The target was autophagy-related protein 101 from Arabidopsis thaliana.

Target sequence: MNCEVCQLKELEVESFEIREVLRCILHTIVFHRALGLIRPKDIDLELFEITYVQCGEIEVEKKIDEKIEQFINWIEKHPNKKSQICLSFYEVKSKQPSWFTKIERLYWEQWYINLNVLQPTKPPVGKSHHSKLVMDPGEASEERSSRRTLLEQSLQEVLFQIIKFVNEKKDHVPPINDGVIYYPFEITIPSSSDSAFGMDMFKRILHSGHPSMLG

Starting minibinder: MTTKEQIKELVKIRIEYKDVPNIVFQINRVISLLKMFGNSGKGQEMIEEQMEELEDLIEEYEEEQ

Predicted structure:
């Protein structure tokens, strides 16, 4: 089984940026591996001068948003952790002895989104939660604008990485069955402790990696 | 030709080929790239490559008429 894996450039994000960044990345991956008669939906990000396109399928939107919220909840409980979210494309195979069916997911492409979630910048001493009092609005605005510009550039590099990978890596992609609009995919949070699936992903990484990488 | 003008032309072509799914999808892909990278030099080569793939798809379709 040949499974192609893409490790995307690490992004340094604050908690409030996670939702938009992940929506942008995950929908871009699904869209550029989609085929057929889709109704593309343009999304303008609020924090960045970036437009991305999604498949416009409500089930895709729901699946992605559900996993993003699970990831955000996990991050809130585990601050200052480098974190991954994984999108895996698979195909369903039935292994059939004549009297029962076993269904397996055979993964053929996996995307690792690597985030370094920054703690909120602590305000100057004694100002962390003062009534309506904040730092000089001009200085805070310029600092956030500068960091947002750098993150915007990094996000564009990640988007470029996605599209380049999709365009260059095609030999492993399974044939499309008639009537399929997009390949089946699942989204996992490998660092989450609450999933047997997370252990399965770890085992698969070990099997696809060389034993010398453990040394 | 500006990014907005390129998108307008692609929208016109998308209407012409509205019943040909692979052409429509490739047009949507090029439009996505233009919106994402169109004003930077970083993505221009990629956009040109995807435009060439679109032209190839259209040629293949027209030959199969």

All structures and binding effects here were computed, not measured, and may be mistaken.

The first mutant, F25Y+N28Y+F37L, was predicted to be neutral. On the binder's second helix, Y25 added hydrogen bonds to the target backbone from F31 to A34, and Y28 reached target F31 as well as P40. The smaller leucine at 37 kept target F160 but lost Q156 and L159. Gains and losses may have cancelled, and the starting sequence remained the working design.

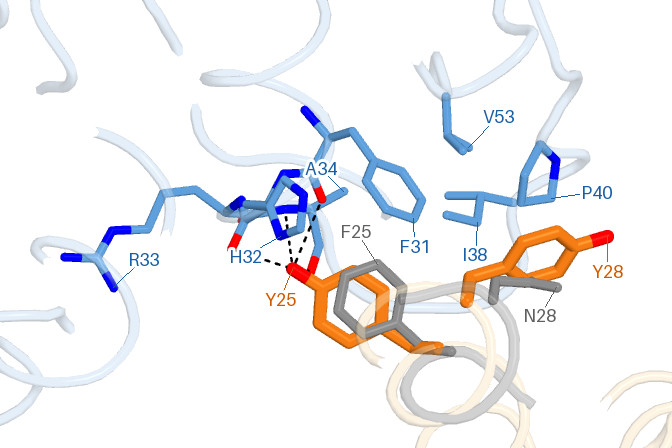
F25Y and N28Y near target F31, H32, A34 and P40, with old side chains gray, new ones orange and target residues blue. In every panel, a dashed line is a polar contact in that particular model; a bond that most other predictions lack is treated as absent in the text.

R29K+K35Y was also expected to leave affinity about the same and was not kept. Tyrosine at 35 traded the salt bridge with target D42 for contact extending to V53. Lysine at 29 lost the arginine's hydrogen bond to the backbone of target H32 and lay against N167, near the like charge of K170. The binder also shifted on the target, making either change hard to judge.

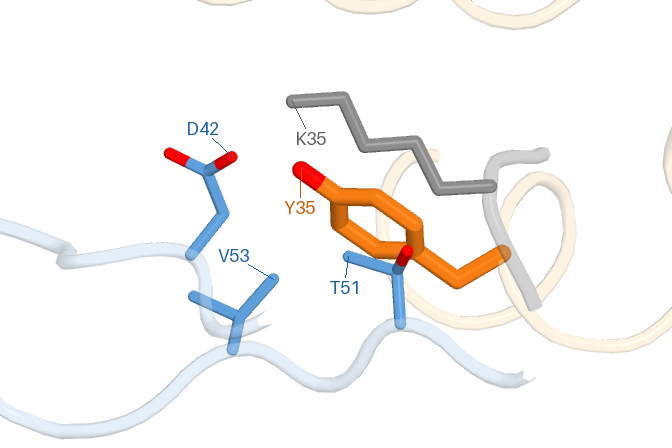
K35Y beside target D42, T51 and V53.

With R29K+F37L, the predicted effect was neutral, so the working design stood. Binder K29 hydrogen-bonded to target N167 instead of the H32 backbone, while leucine at 37 retained target Q156 and F160 but not L159. A new contact between binder M36 and target T28 may have helped offset that loss.

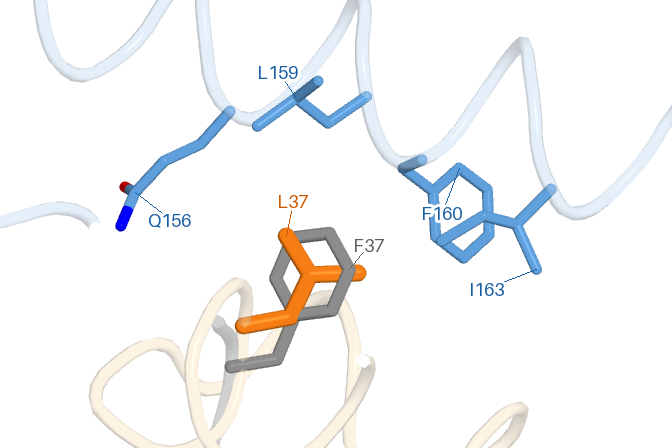
F37L among target Q156, L159, F160 and I163.

R29K+M36L was expected to be a stronger binder and became the working design. K29 again hydrogen-bonded to target N167. Methionine at 36 had rested against target L159 and I163, whereas the shorter, branched leucine only grazed these and I50, T51 and Q156. Since R29K had appeared in two neutral mutants, M36L or the pairing may have mattered, but the contacts did not explain the gain.

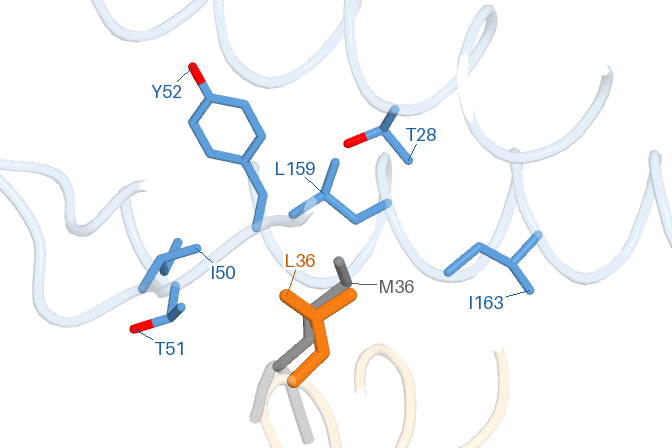
M36L surrounded by target I50, T51, Y52, L159 and I163.

With L33I+K35Y+E49K, the modelled interface improved greatly, and all three changes were carried forward. Binder I33 kept target I163 and added H32. Y35 replaced the salt bridge to target D42 with a hydrogen bond and lay across D42, T51 and V53, a partly polar patch that plausibly suited a ring bearing a hydroxyl. K49, on the binder's third helix, made no lasting contact. K35Y had earlier been part of a neutral mutant, so any benefit from it may have depended on its neighbours.

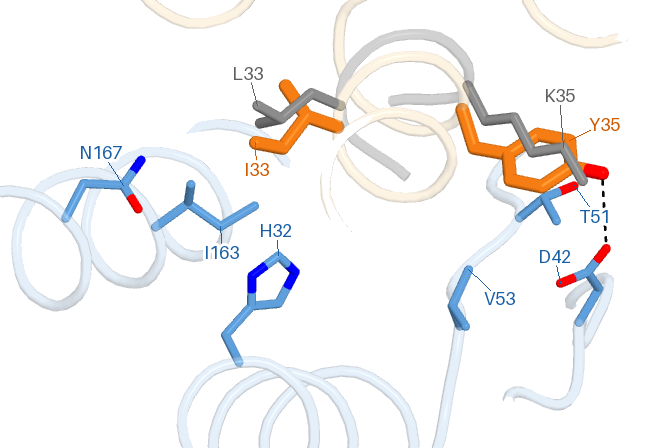
K35Y and L33I with target H32, D42, T51, V53 and I163.

N28A+S40T+L57M+E64S was predicted to be slightly beneficial and became the working design. Of the changed positions, only 28 consistently met the target, where alanine kept P40 and added F31. A small nonpolar side chain may have fitted more easily against those rings, and binder K29 now reached target F31 too. The modest gain could not be assigned to any one change.

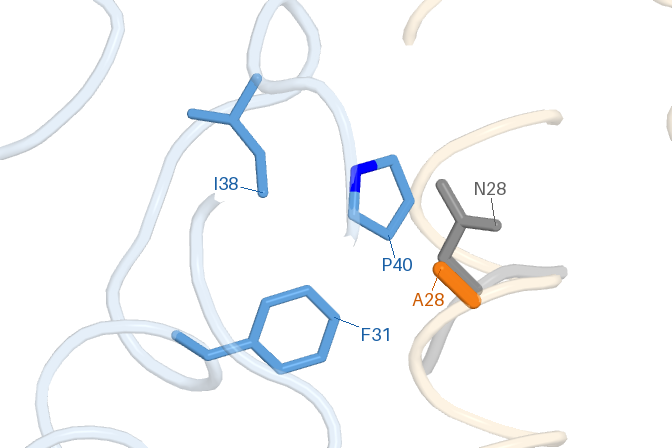
N28A next to target F31, I38 and P40.

F25L+I47V was expected to reduce affinity sharply and was dropped. Binder F25 had nestled against target F31 and the loop residues A34, L35, G36 and I38, but leucine reached only R33 and L35. The binder moved, and its P21, A28 and K29 lost contacts nearby. Position 47 had no regular partner on the target before or after, so loss of the aromatic ring seemed the likelier cause.

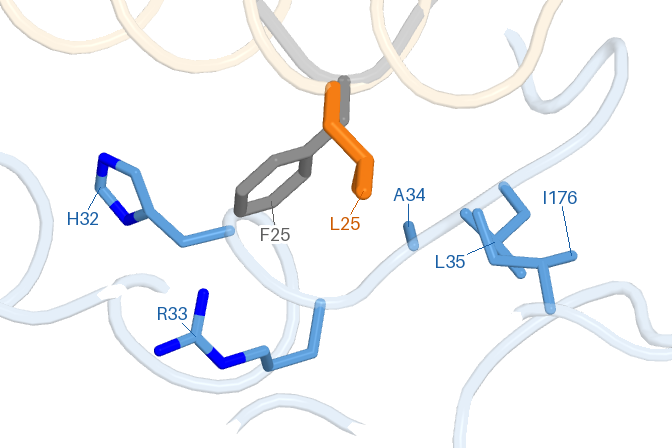
F25L near target R33, A34 and L35, with the old binder overlaid on the new pose.

The predicted effect of Q50S+E53W was strongly negative, and the working design was retained. Both positions lay on the third helix. Serine, like glutamine, only brushed target N167, while tryptophan pressed against target K170, which glutamate had met lightly. Removing a negative charge near that lysine, or adding bulk, may have been costly. Farther away, binder F25 lost target F31 and G36, suggesting a disturbed fit around the target loop.

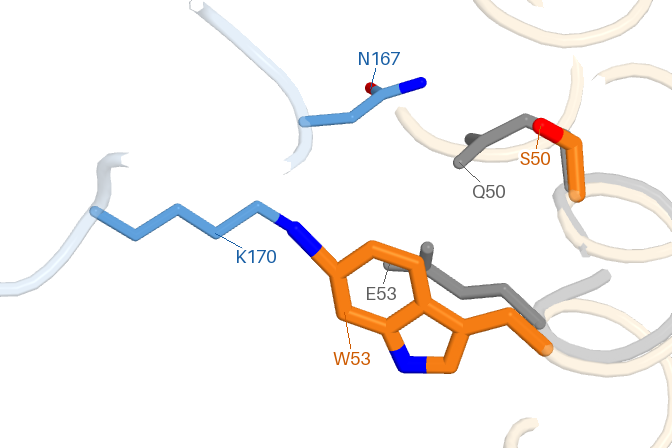
E53W and Q50S facing target N167 and K170.

F37L+M46E was expected to be a much weaker binder and was set aside. Binder M46 had covered F160, I163 and K164 on a target helix. Glutamate kept I163 and hydrogen-bonded to N167, but brought its charge close to target E168. Leucine at 37 meanwhile lost target Q156 and L159 and picked up I163. Because F37L had appeared in neutral mutants, placing an acid on this largely hydrophobic patch was the more suspect change.

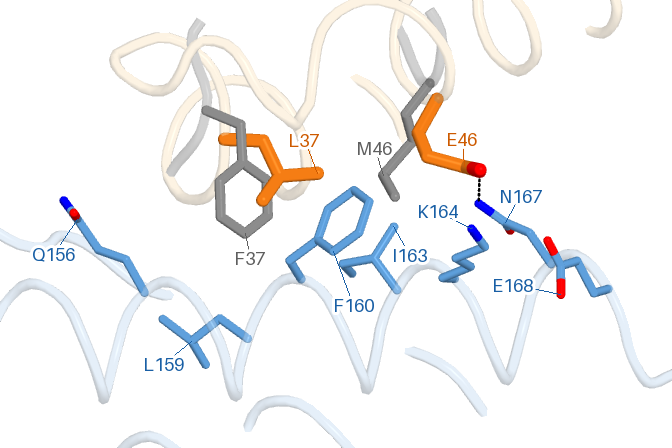
M46E and F37L along target L159, F160, I163, N167 and E168.

With F25Y+Y35K+F37L, the modelled interface deteriorated severely, and none of the changes was kept. Y25 hydrogen-bonded to the backbone of target F31 and A34. Lysine at 35 regained the salt bridge with target D42 but gave up V53, and leucine at 37 held only target F160. F25Y and F37L had occurred together in the neutral first mutant, which pointed toward the loss of Y35, although the surrounding sequence differed.

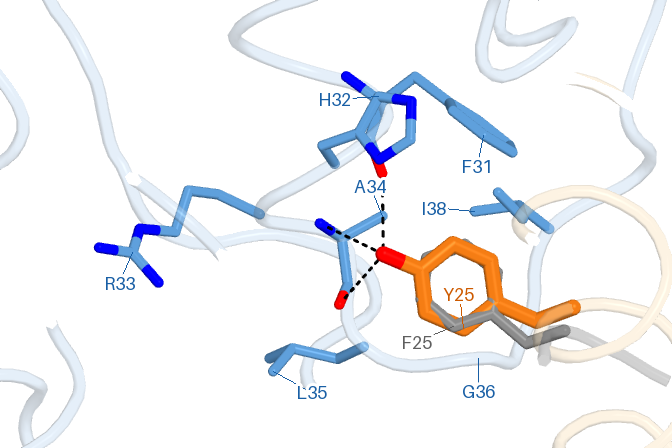
F25Y against the target stretch from F31 to G36, and I38.

A28L+K29S+L36P+K42Y was predicted to be highly deleterious and was discarded. The binder could not be placed reliably, so there were no new contacts to interpret. The replaced residues had touched target F31, H32, P40, L159 and F160. Proline at 36 could have disrupted the second helix, and leucine at 28 might have crowded the target, but both explanations were conjecture.

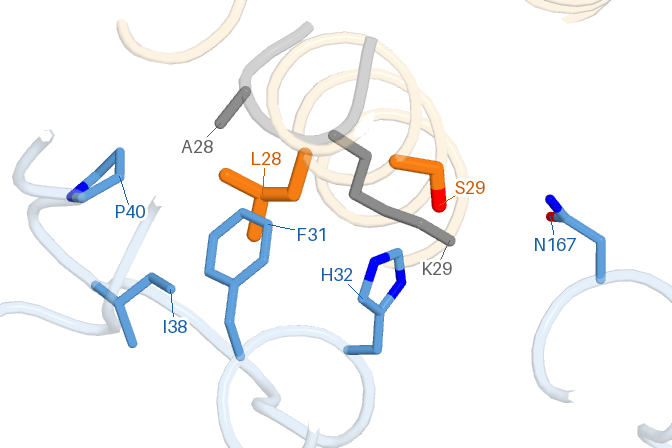
A28L and K29S with target F31, H32, P40 and N167.

For K29R+Y35K+F37L, the predicted effect was strongly negative, leaving the working design unchanged. Arginine at 29 kept target H32, lost F31 and approached the like charge of K170. Lysine at 35 paired with target D42 but no longer covered T51 or V53, and leucine at 37 lost target L159. As in the previous mutant containing Y35K+F37L, a salt bridge apparently did not make up for the loss of both rings.

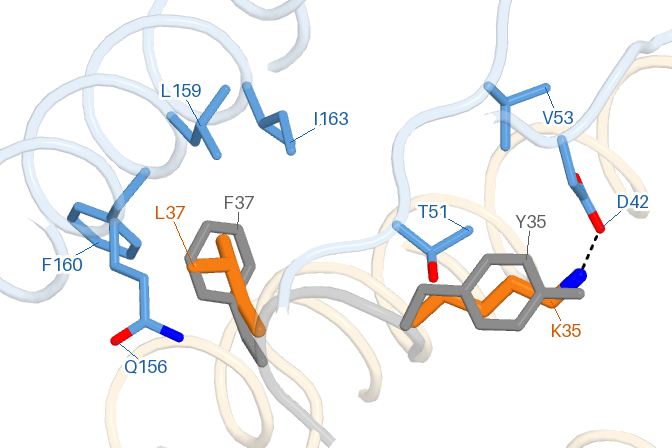
F37L and Y35K with target D42, T51, V53, L159 and F160.

F25L+M51T was expected to be a far weaker binder and was not adopted. Leucine at 25 again reached only target R33 and L35, and the binder changed position, its A28 losing target P40 and its K29 losing F31. Neither residue at binder position 51 engaged the target consistently. Seeing the same pattern with a different accompanying change strengthened the inference that the ring at 25 anchored the binder.

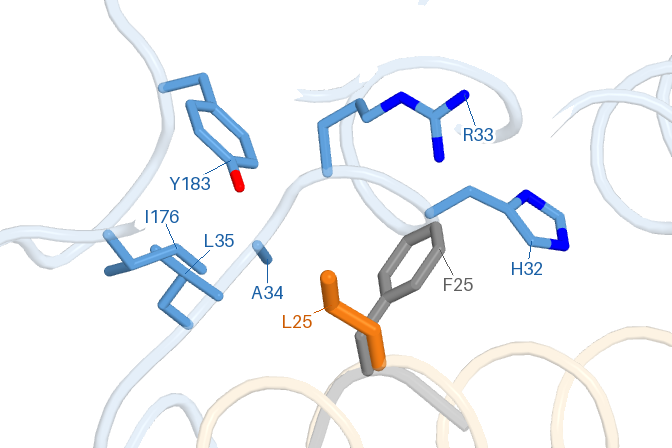
F25L beside target H32, R33, A34 and L35, with the old binder superimposed on the new pose.

F25Q+K42A+G43F+M46Q was expected to reduce affinity and was not carried forward. Glutamine at 25 retained only target I38, and glutamine at 46 left target F160, I163 and K164 to hydrogen-bond with N167. Binder A42 still touched target F160, while the new F43 covered the patch that M46 had vacated. That cover may have softened the cost of making two hydrophobic positions polar, though the effects could not be separated.

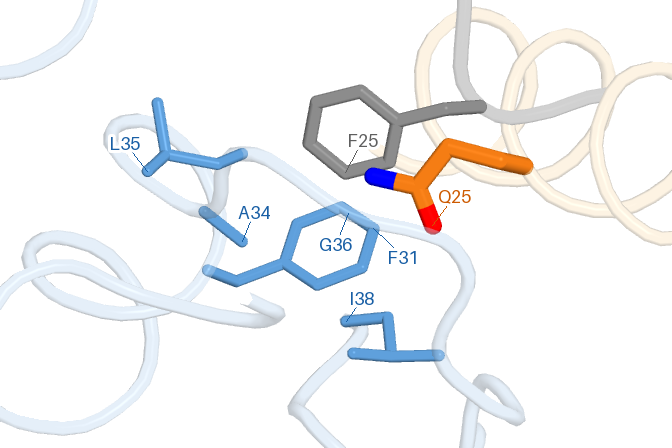
F25Q near target F31, A34, L35, G36 and I38.

The best design overall carried N28A+R29K+L33I+K35Y+M36L+S40T+E49K+L57M+E64S. Its interface was modelled with confidence, and it was expected to be a much stronger binder than the start.

Final sequence: MTTKEQIKELVKIRIEYKDVPNIVFQIAKVISILYLFGNTGKGQEMIEKQMEELEDMIEEYEESQ

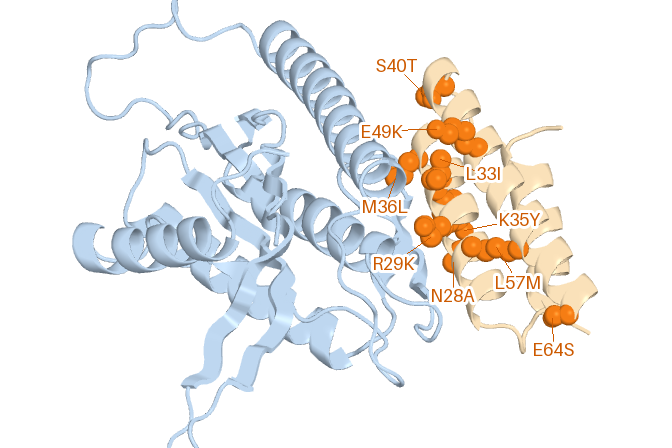
The whole final complex, with the target pale blue, the binder pale orange and side chains that differ from the start as orange spheres.

For this target, the predictions favored a largely hydrophobic second helix supported by the third. Binder position 25 did best with an aromatic ring against target F31 and the loop from A34 to I38. Tyrosine at 35 could both hydrogen-bond to target D42 and cover T51 and V53. The binder's nonpolar I33, L36, F37 and M46 covered the target helix around L159, F160 and I163, while a small alanine at 28 and a lysine at 29 fitted near target F31, H32 and P40. These preferences were all inferred from combined changes.

The predictions argued against leucine or glutamine at 25, an acidic or polar residue at 46, and giving up the rings at 35 and 37 together. The Q50S+E53W pair and the mutant with a proline in the second helix also fared poorly. New hydrogen bonds or salt bridges brought no predicted gain in mutants that gave up the hydrophobic contacts of positions 25, 35 or 46.